The target is a cell wall hydrolase SleB domain-containing protein from Pteriomorphia.

Target sequence: MTTPTRPWANGAVLGWPSAMSSSEEEKTECPEYSMCFPWSHFPCNIEALTDRVTRVVFGEARGEPYLGQLAVAYTIVNRVGHAGFPNNITAVLSQKAGAKHQYETLDLPEHTANYNAAKASNSDEYKNCTQAAQSALCRTEPDPTGCAVNFCAVDPCAATDSNDWWTAVNKMKIGNHYFICLVPK

Starting nanobody, numbered sequentially: QVQLQESGGGLVQAGGSLRLSCAASGSTFDLNDMGWYRQAPGKEREQVAGILNNGLTKYADSVKGRFTISRDNDTVYLQMNSLKPEDTAVYYCAAATFWFGRRGRYEEYWGQGTQVTVSS

Here is the predicted structure of the unmutated complex.
Amino acid sequence: MTTPTRPWANGAVLGWPSAMSSSEEEKTECPEYSMCFPWSHFPCNIEALTDRVTRVVFGEARGEPYLGQLAVAYTIVNRVGHAGFPNNITAVLSQKAGAKHQYETLDLPEHTANYNAAKASNSDEYKNCTQAAQSALCRTEPDPTGCAVNFCAVDPCAATDSNDWWTAVNKMKIGNHYFICLVPK
Amino acid sequence: QVQLQESGGGLVQAGGSLRLSCAASGSTFDLNDMGWYRQAPGKEREQVAGILNNGLTKYADSVKGRFTISRDNDTVYLQMNSLKPEDTAVYYCAAATFWFGRRGRYEEYWGQGTQVTVSS
């Protein structure tokens, strides 16, 4: 005879806090995973991080179909797991080559102005880019690219073929962009 | 415009050591990729070692365990130990910047080269 999880006697009420804690996801991993659990006990600037990801998706892909916006959002998340890139979202977004950001839109003040206007008006483009950003950060929708860390408007993607570190694989077109995974040479 | 300046080359006896240095100037000092290439007379240029701005390294098989690449911002070093006559070549510092996304851009830069000669 197995003792039930003891909601029984007064139940899992006695196990309630521990069951909630164990099932409340990964609160101890604050940066990326905590943004998917709004009842986290430890402060993490989740709104600011989500806003920064949304800002990039908007600037790079606001005119793209939703799947293309989601794909751009996933390039940010996929870079975190890639040996050629920084190991957290903030650093991925801040990454530069020379004086320029890896995400070009961050170098363009007019893109920031357009984003702020879209956010203030709660436009459909803003909402779609926000959903794409949240979905990628929380992995609540499948990655349409599987593994992409790069995208470009013109095939072939210039930086991919010239470097000595990475081989481009799984190229696919979504909207007006080509998405590429990078594997070790 | 980025310019690369090598130093530290020279003549050394087999089994000896040299340390090459390469400093970048004229940039914001956030180059993605830096590394060393070499070209012996009559041969194709080959990569010796590379290092990314995040510290990831790689080496040609012929130098693994003997050479160590390191980087401090936009200055790259190559410590060459247990040198062999086969290591005799002109050593070039190289750097690259690349941007992904719609910009889709790649720029590379090369130093003038420094001679390394390993005598028997």

All structures and binding outcomes here are computed predictions, and none comes from an experiment.

For T97Y, in the binder's CDR3, the model expects binding to rise. Threonine rests against target A97, while tyrosine keeps that contact and also reaches G98. These small loop residues leave their backbone exposed, and a flat ring probably covers it better than a short side chain. Binder R102 also picks up contact with target F151. This variant becomes the baseline.

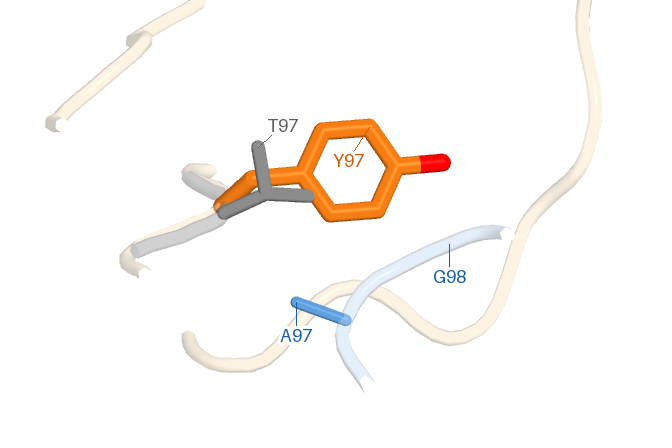
T97Y beside target A97 and G98, with the old side chain gray, the new one orange and target residues blue. Throughout, dashed lines are the polar contacts of just the one model drawn; the text goes by what most predictions agree on, which may be fewer bonds.

Given R102Y, also in CDR3, the variant is expected to bind less well than the baseline. Arginine lies against target E60, F151 and H177. Tyrosine keeps H177 and adds contact and a backbone hydrogen bond with A153, but gives up E60 and F151. The rigid ring may fit this spot less well than a flexible chain, and the swap is dropped.

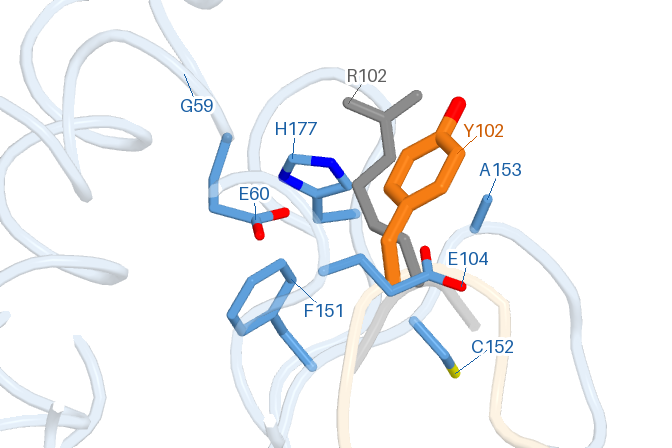
R102Y among target E60, F151, A153 and H177.

Next door, the R103G variant versus the baseline: predicted binding is far weaker. In the baseline this arginine only grazes target E104, so its contacts don't explain a loss this large, and the variant cannot be placed reliably on the target. Glycine may make CDR3 too floppy to hold its shape. The binder keeps R103.

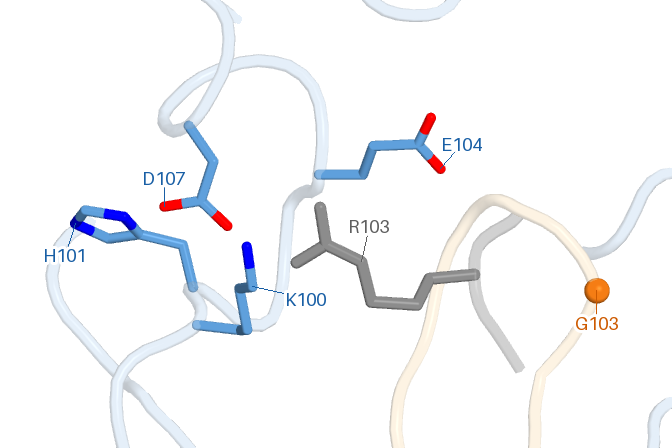
R103G, with the variant laid onto the earlier design's pose, near target K100, H101, E104 and D107.

The complex with the CDR3 swap R102L is predicted to be tighter than the baseline's. Leucine loses arginine's contact with target E60, keeps F151 and H177, and adds C152 and A153. Much of this patch is nonpolar, and a compact side chain that settles into it seems worth more than a positive charge reaching toward E60. R102L joins T97Y in the baseline.

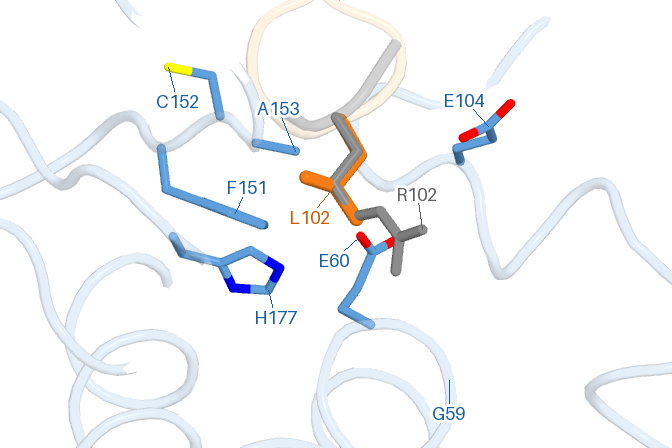
R102L with target E60, F151, C152, A153 and H177.

With D33I in CDR1, L52F in CDR2 and L102D in CDR3, the modelled interaction is badly undermined. Binder I33 still touches target W165 but lacks aspartate's hydrogen bond to it, and F52 meets A83 as well as W165. Binder D102 hydrogen bonds to the backbone of target A153 and V154 but leaves F151 and H177. The whole pose shifts, pulling binder L56 off target W165 and W166. Putting a charge in a largely nonpolar patch is a plausible cost, though no swap is isolated here. None is kept.

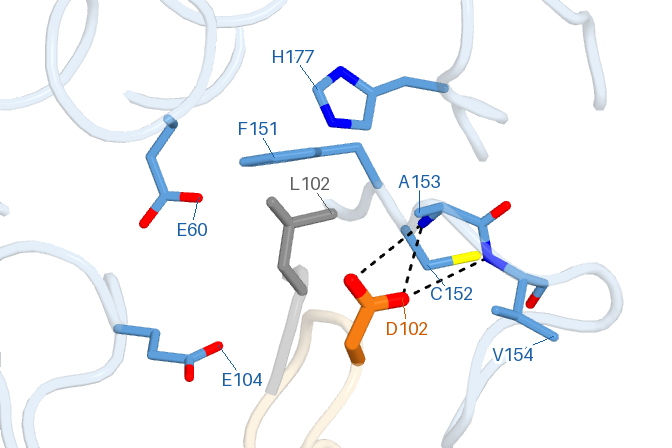
L102D with target F151, C152, A153, V154 and H177.

After F100Y, G101M and R103Y, all in CDR3, predicted binding is far worse than the baseline's. Binder Y100 gains a hydrogen bond to target N163 but loses L182. Binder M101 touches target Y103 and F151, but glycine's backbone hydrogen bonds to N150 and F151 are gone. The binder's new tyrosine at 103 sits by target A153 and V154, without arginine's salt bridge to D107. Lost backbone pairing may matter, but the blame can't be divided, and the baseline stays.

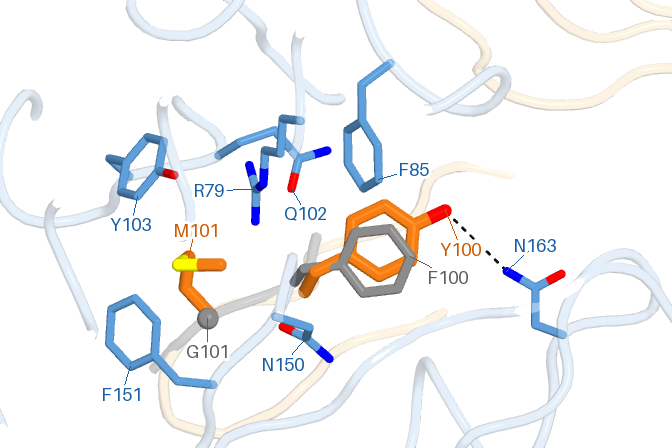
F100Y and G101M near target F85, Q102, Y103, N150, F151 and N163.

For F29D in CDR1, N53W in CDR2 and E108K in CDR3, the model expects binding to rise. The old residues make little or no steady contact. Now binder D29 pairs its backbone with target G98 and touches A99. Binder W53 lies against target F85 and P86, good partners for an aromatic ring, and hydrogen bonds to the G84 backbone. The charge reversal lets binder K108 form a salt bridge with target D164. Any of these could contribute, and all three swaps enter the baseline.

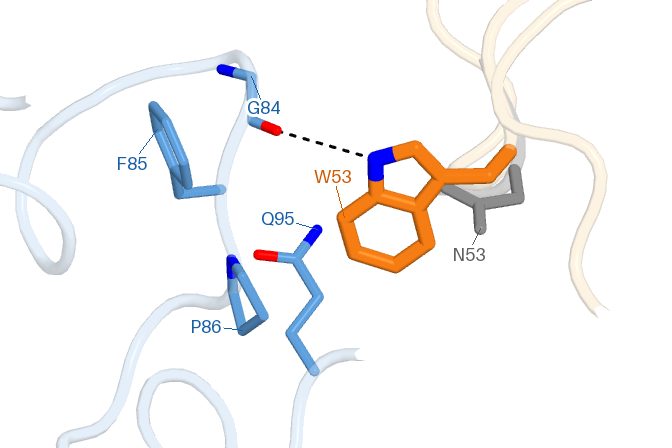
N53W beside target G84, F85, P86 and Q95.

Given G50Q in CDR2 plus F98D and Y106W in CDR3, the variant is expected to fall far short of the baseline. Binder Q50 reaches target D164 and W165, and D98 hydrogen bonds to target Q102, which phenylalanine held through its backbone. Binder W106 finds no stable contact, whereas tyrosine lay against target S162 and N163 and hydrogen bonded to the S162 backbone. Losing that foothold may hurt, as might the new charge or crowding at binder position 50. All three are discarded.

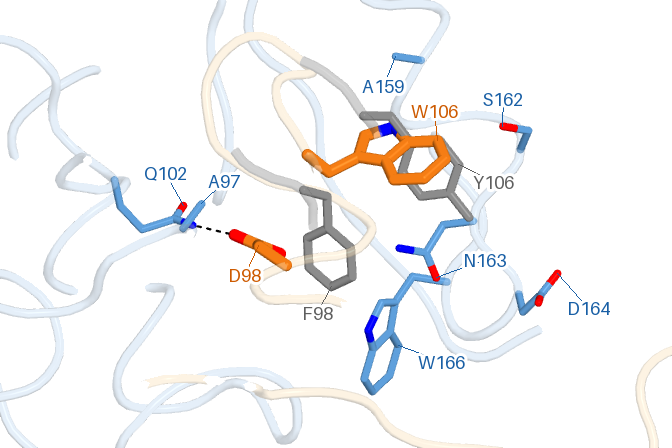
F98D and Y106W near target Q102, A159, S162 and N163.

Back in CDR3, the L102Q variant versus the baseline: they are predicted to bind about the same. Glutamine keeps target F151 and hydrogen bonds to H177, but lacks leucine's contacts with C152 and A153. The polar bond may offset the lost packing, which suggests that a neutral, medium-sized side chain suffices here. Leucine stays.

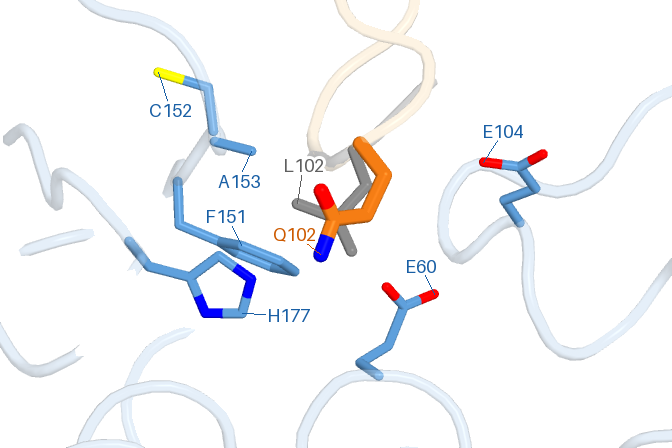
L102Q with target F151, C152, A153 and H177.

With D29F in CDR1 and Y97T and L102R in CDR3, all returns to starting residues, the modelled interaction is greatly weakened. Binder F29 loses the backbone bond to target G98, and T97 no longer reaches G98. Binder R102 hydrogen bonds with target F151, A153 and H177 but lacks leucine's packing against C152 and A153, while neighboring R103 loses its hold on target K100, H101 and E104. The result agrees with the earlier single swaps at 97 and 102, though it doesn't isolate position 29. The baseline is unchanged.

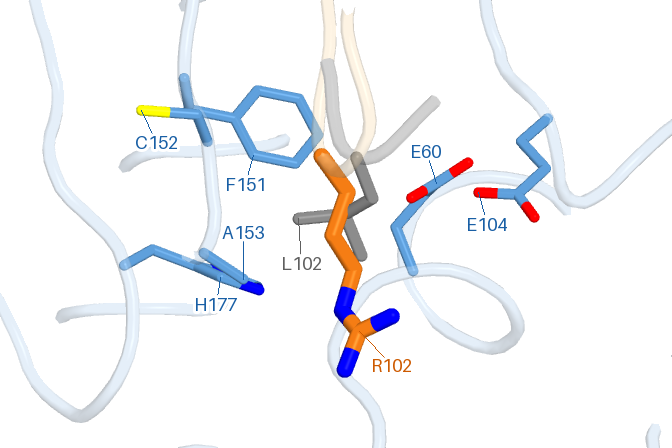
L102R with target E60, F151, C152, A153 and H177.

After L52G in CDR2, predicted binding is far worse than the baseline's. Leucine sits against target W165, which glycine hardly reaches. As a lone swap, this is good evidence that the side chain matters, most likely because it gives the large indole ring a nonpolar partner. The binder keeps L52.

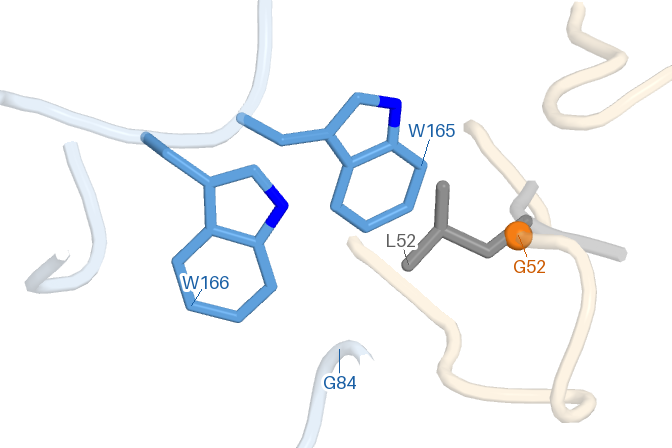
L52G beside target G84, W165 and W166.

For D30K and D33G in CDR1 with G104L in CDR3, the model expects binding to fall sharply. Binder D30 contacts target K96 and A97 and hydrogen bonds to the A99 backbone, whereas lysine merely brushes that loop, perhaps repelled by K96. Binder G33 loses target W165. Binder L104 gains a backbone bond with target C157 and contact with A158, but G101 loses its bonds to target N150 and F151. The damage is spread too widely to pin on one swap, and none is retained.

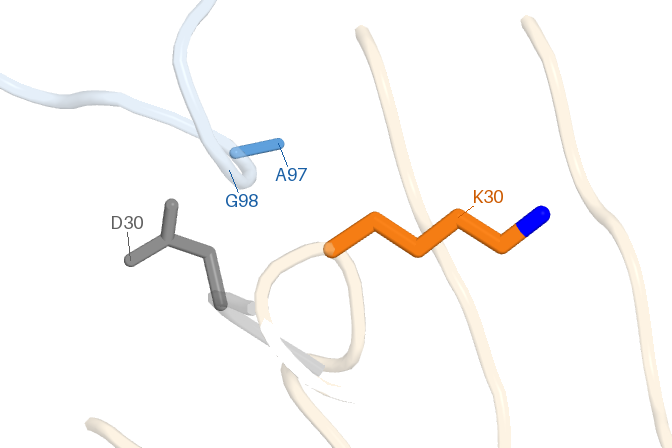
D30K near target A97 and G98, with the old binder laid onto the new pose.

Given K58M in CDR2 with W99S and G104L in CDR3, the variant is expected to bind far less well than the baseline. It has no reliable pose, so only the old contacts offer clues. Binder K58 hydrogen bonds to the target's D164 backbone and leans on W165, while W99 covers target A97 and bonds to its backbone. Methionine cannot donate lysine's hydrogen bond, and serine is much smaller than tryptophan. Binder G104 only skims target A158, and the effect of leucine there remains unresolved. The baseline stays.

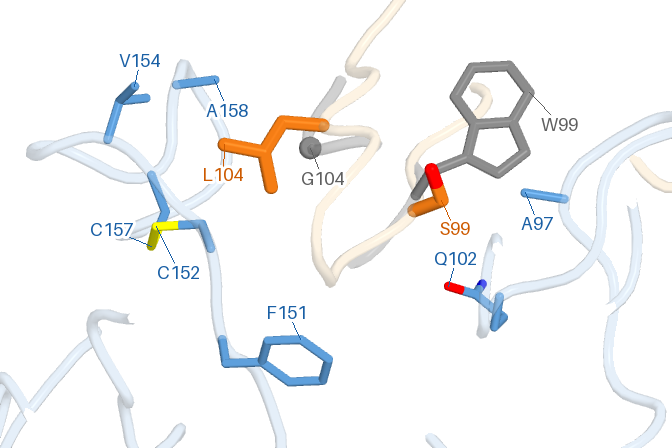
W99S and G104L near target A97, Q102, C157 and A158.

The complex bearing N32T in CDR1 and R103H and Y106L in CDR3 is predicted to be tighter than the baseline's. Binder position 32 makes only glancing contact either way. Binder H103 touches and hydrogen bonds to target E104, giving up arginine's contacts with K100 and H101 and its salt bridge to D107. Binder L106 keeps contact with target S162, without the hydrogen bond, and trades N163 for A159. Elsewhere, binder F98 reaches target A159, and binder D30 and Q47 gain hydrogen bonds to G98 and D164, respectively. The loops may simply seat better, and the three swaps enter the baseline together.

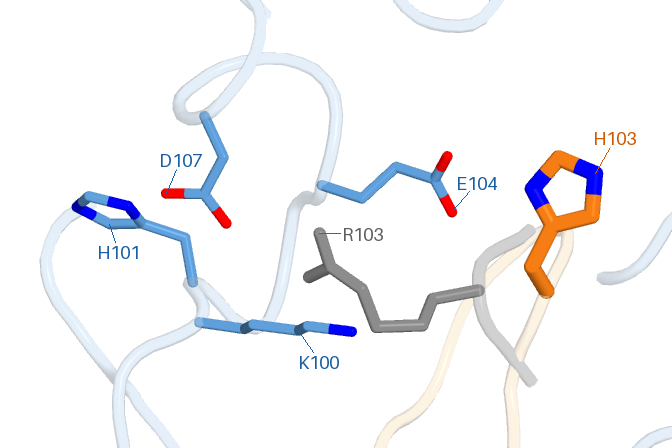
R103H with target K100, H101, E104 and D107.

With L52M in CDR2, the modelled interaction is essentially undisturbed. Methionine keeps target W165 and extends to G84 and W166, and binder D33 gains a hydrogen bond to W165. The extra contacts bring no clear benefit, so covering W165 appears to be this position's main job. Leucine is retained.

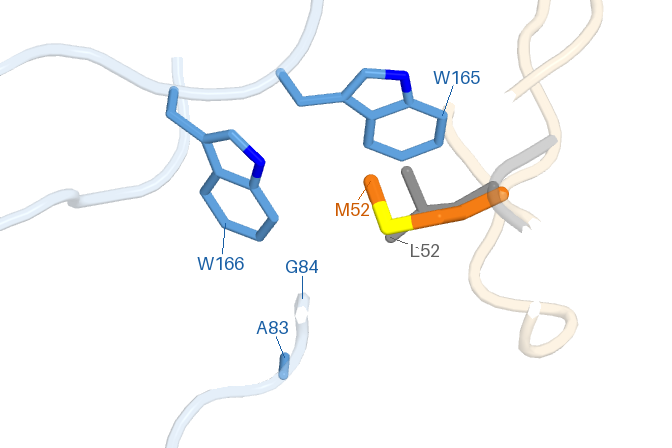
L52M beside target A83, G84, W165 and W166.

The best design overall carries F29D, N32T, N53W, T97Y, R102L, R103H, Y106L and E108K. It is predicted to bind far better than the starting nanobody, with a confidently modelled interface.

Final sequence: QVQLQESGGGLVQAGGSLRLSCAASGSTDDLTDMGWYRQAPGKEREQVAGILWNGLTKYADSVKGRFTISRDNDTVYLQMNSLKPEDTAVYYCAAAYFWFGLHGRLEKYWGQGTQVTVSS

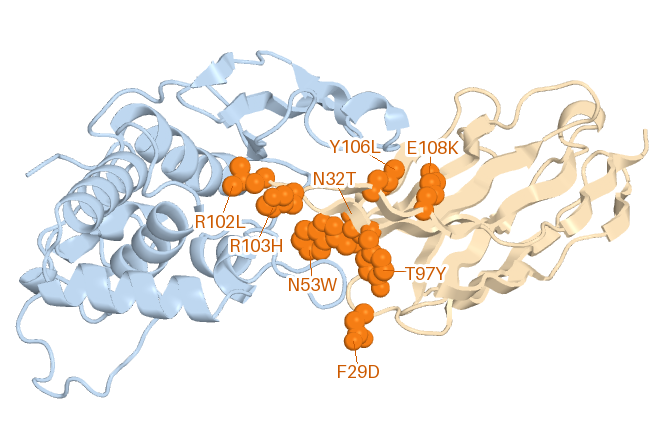
The final complex, with the target pale blue, the binder pale orange and side chains that differ from the start as orange spheres.

The predictions favor a binder whose CDR3 pairs with the target's N150 and F151 through the backbone of G101, with F100 lying against target F85 and L182. Binder position 102 does best with a neutral, medium-sized side chain, leucine or glutamine, against target F151 and H177. Tyrosine at binder 97 covers the target's A97 and G98, a loop also held by binder D29, D30 and W99. Target W165 wants a nonpolar partner at binder 52, either leucine or methionine. Supported only as parts of combinations are binder W53 against target F85 and P86, K108 opposite target D164, H103 by target E104, and L106 against target A159 and S162.

The predictions argue against glycine at binder 52 or 103 and against arginine or tyrosine at 102. Less certainly, since these come from combined swaps, they also disfavor aspartate at 98 or 102, lysine at 30, tryptophan at 106, replacing D33, K58 or W99, and adding bulk at the binder's G50, G101 or G104.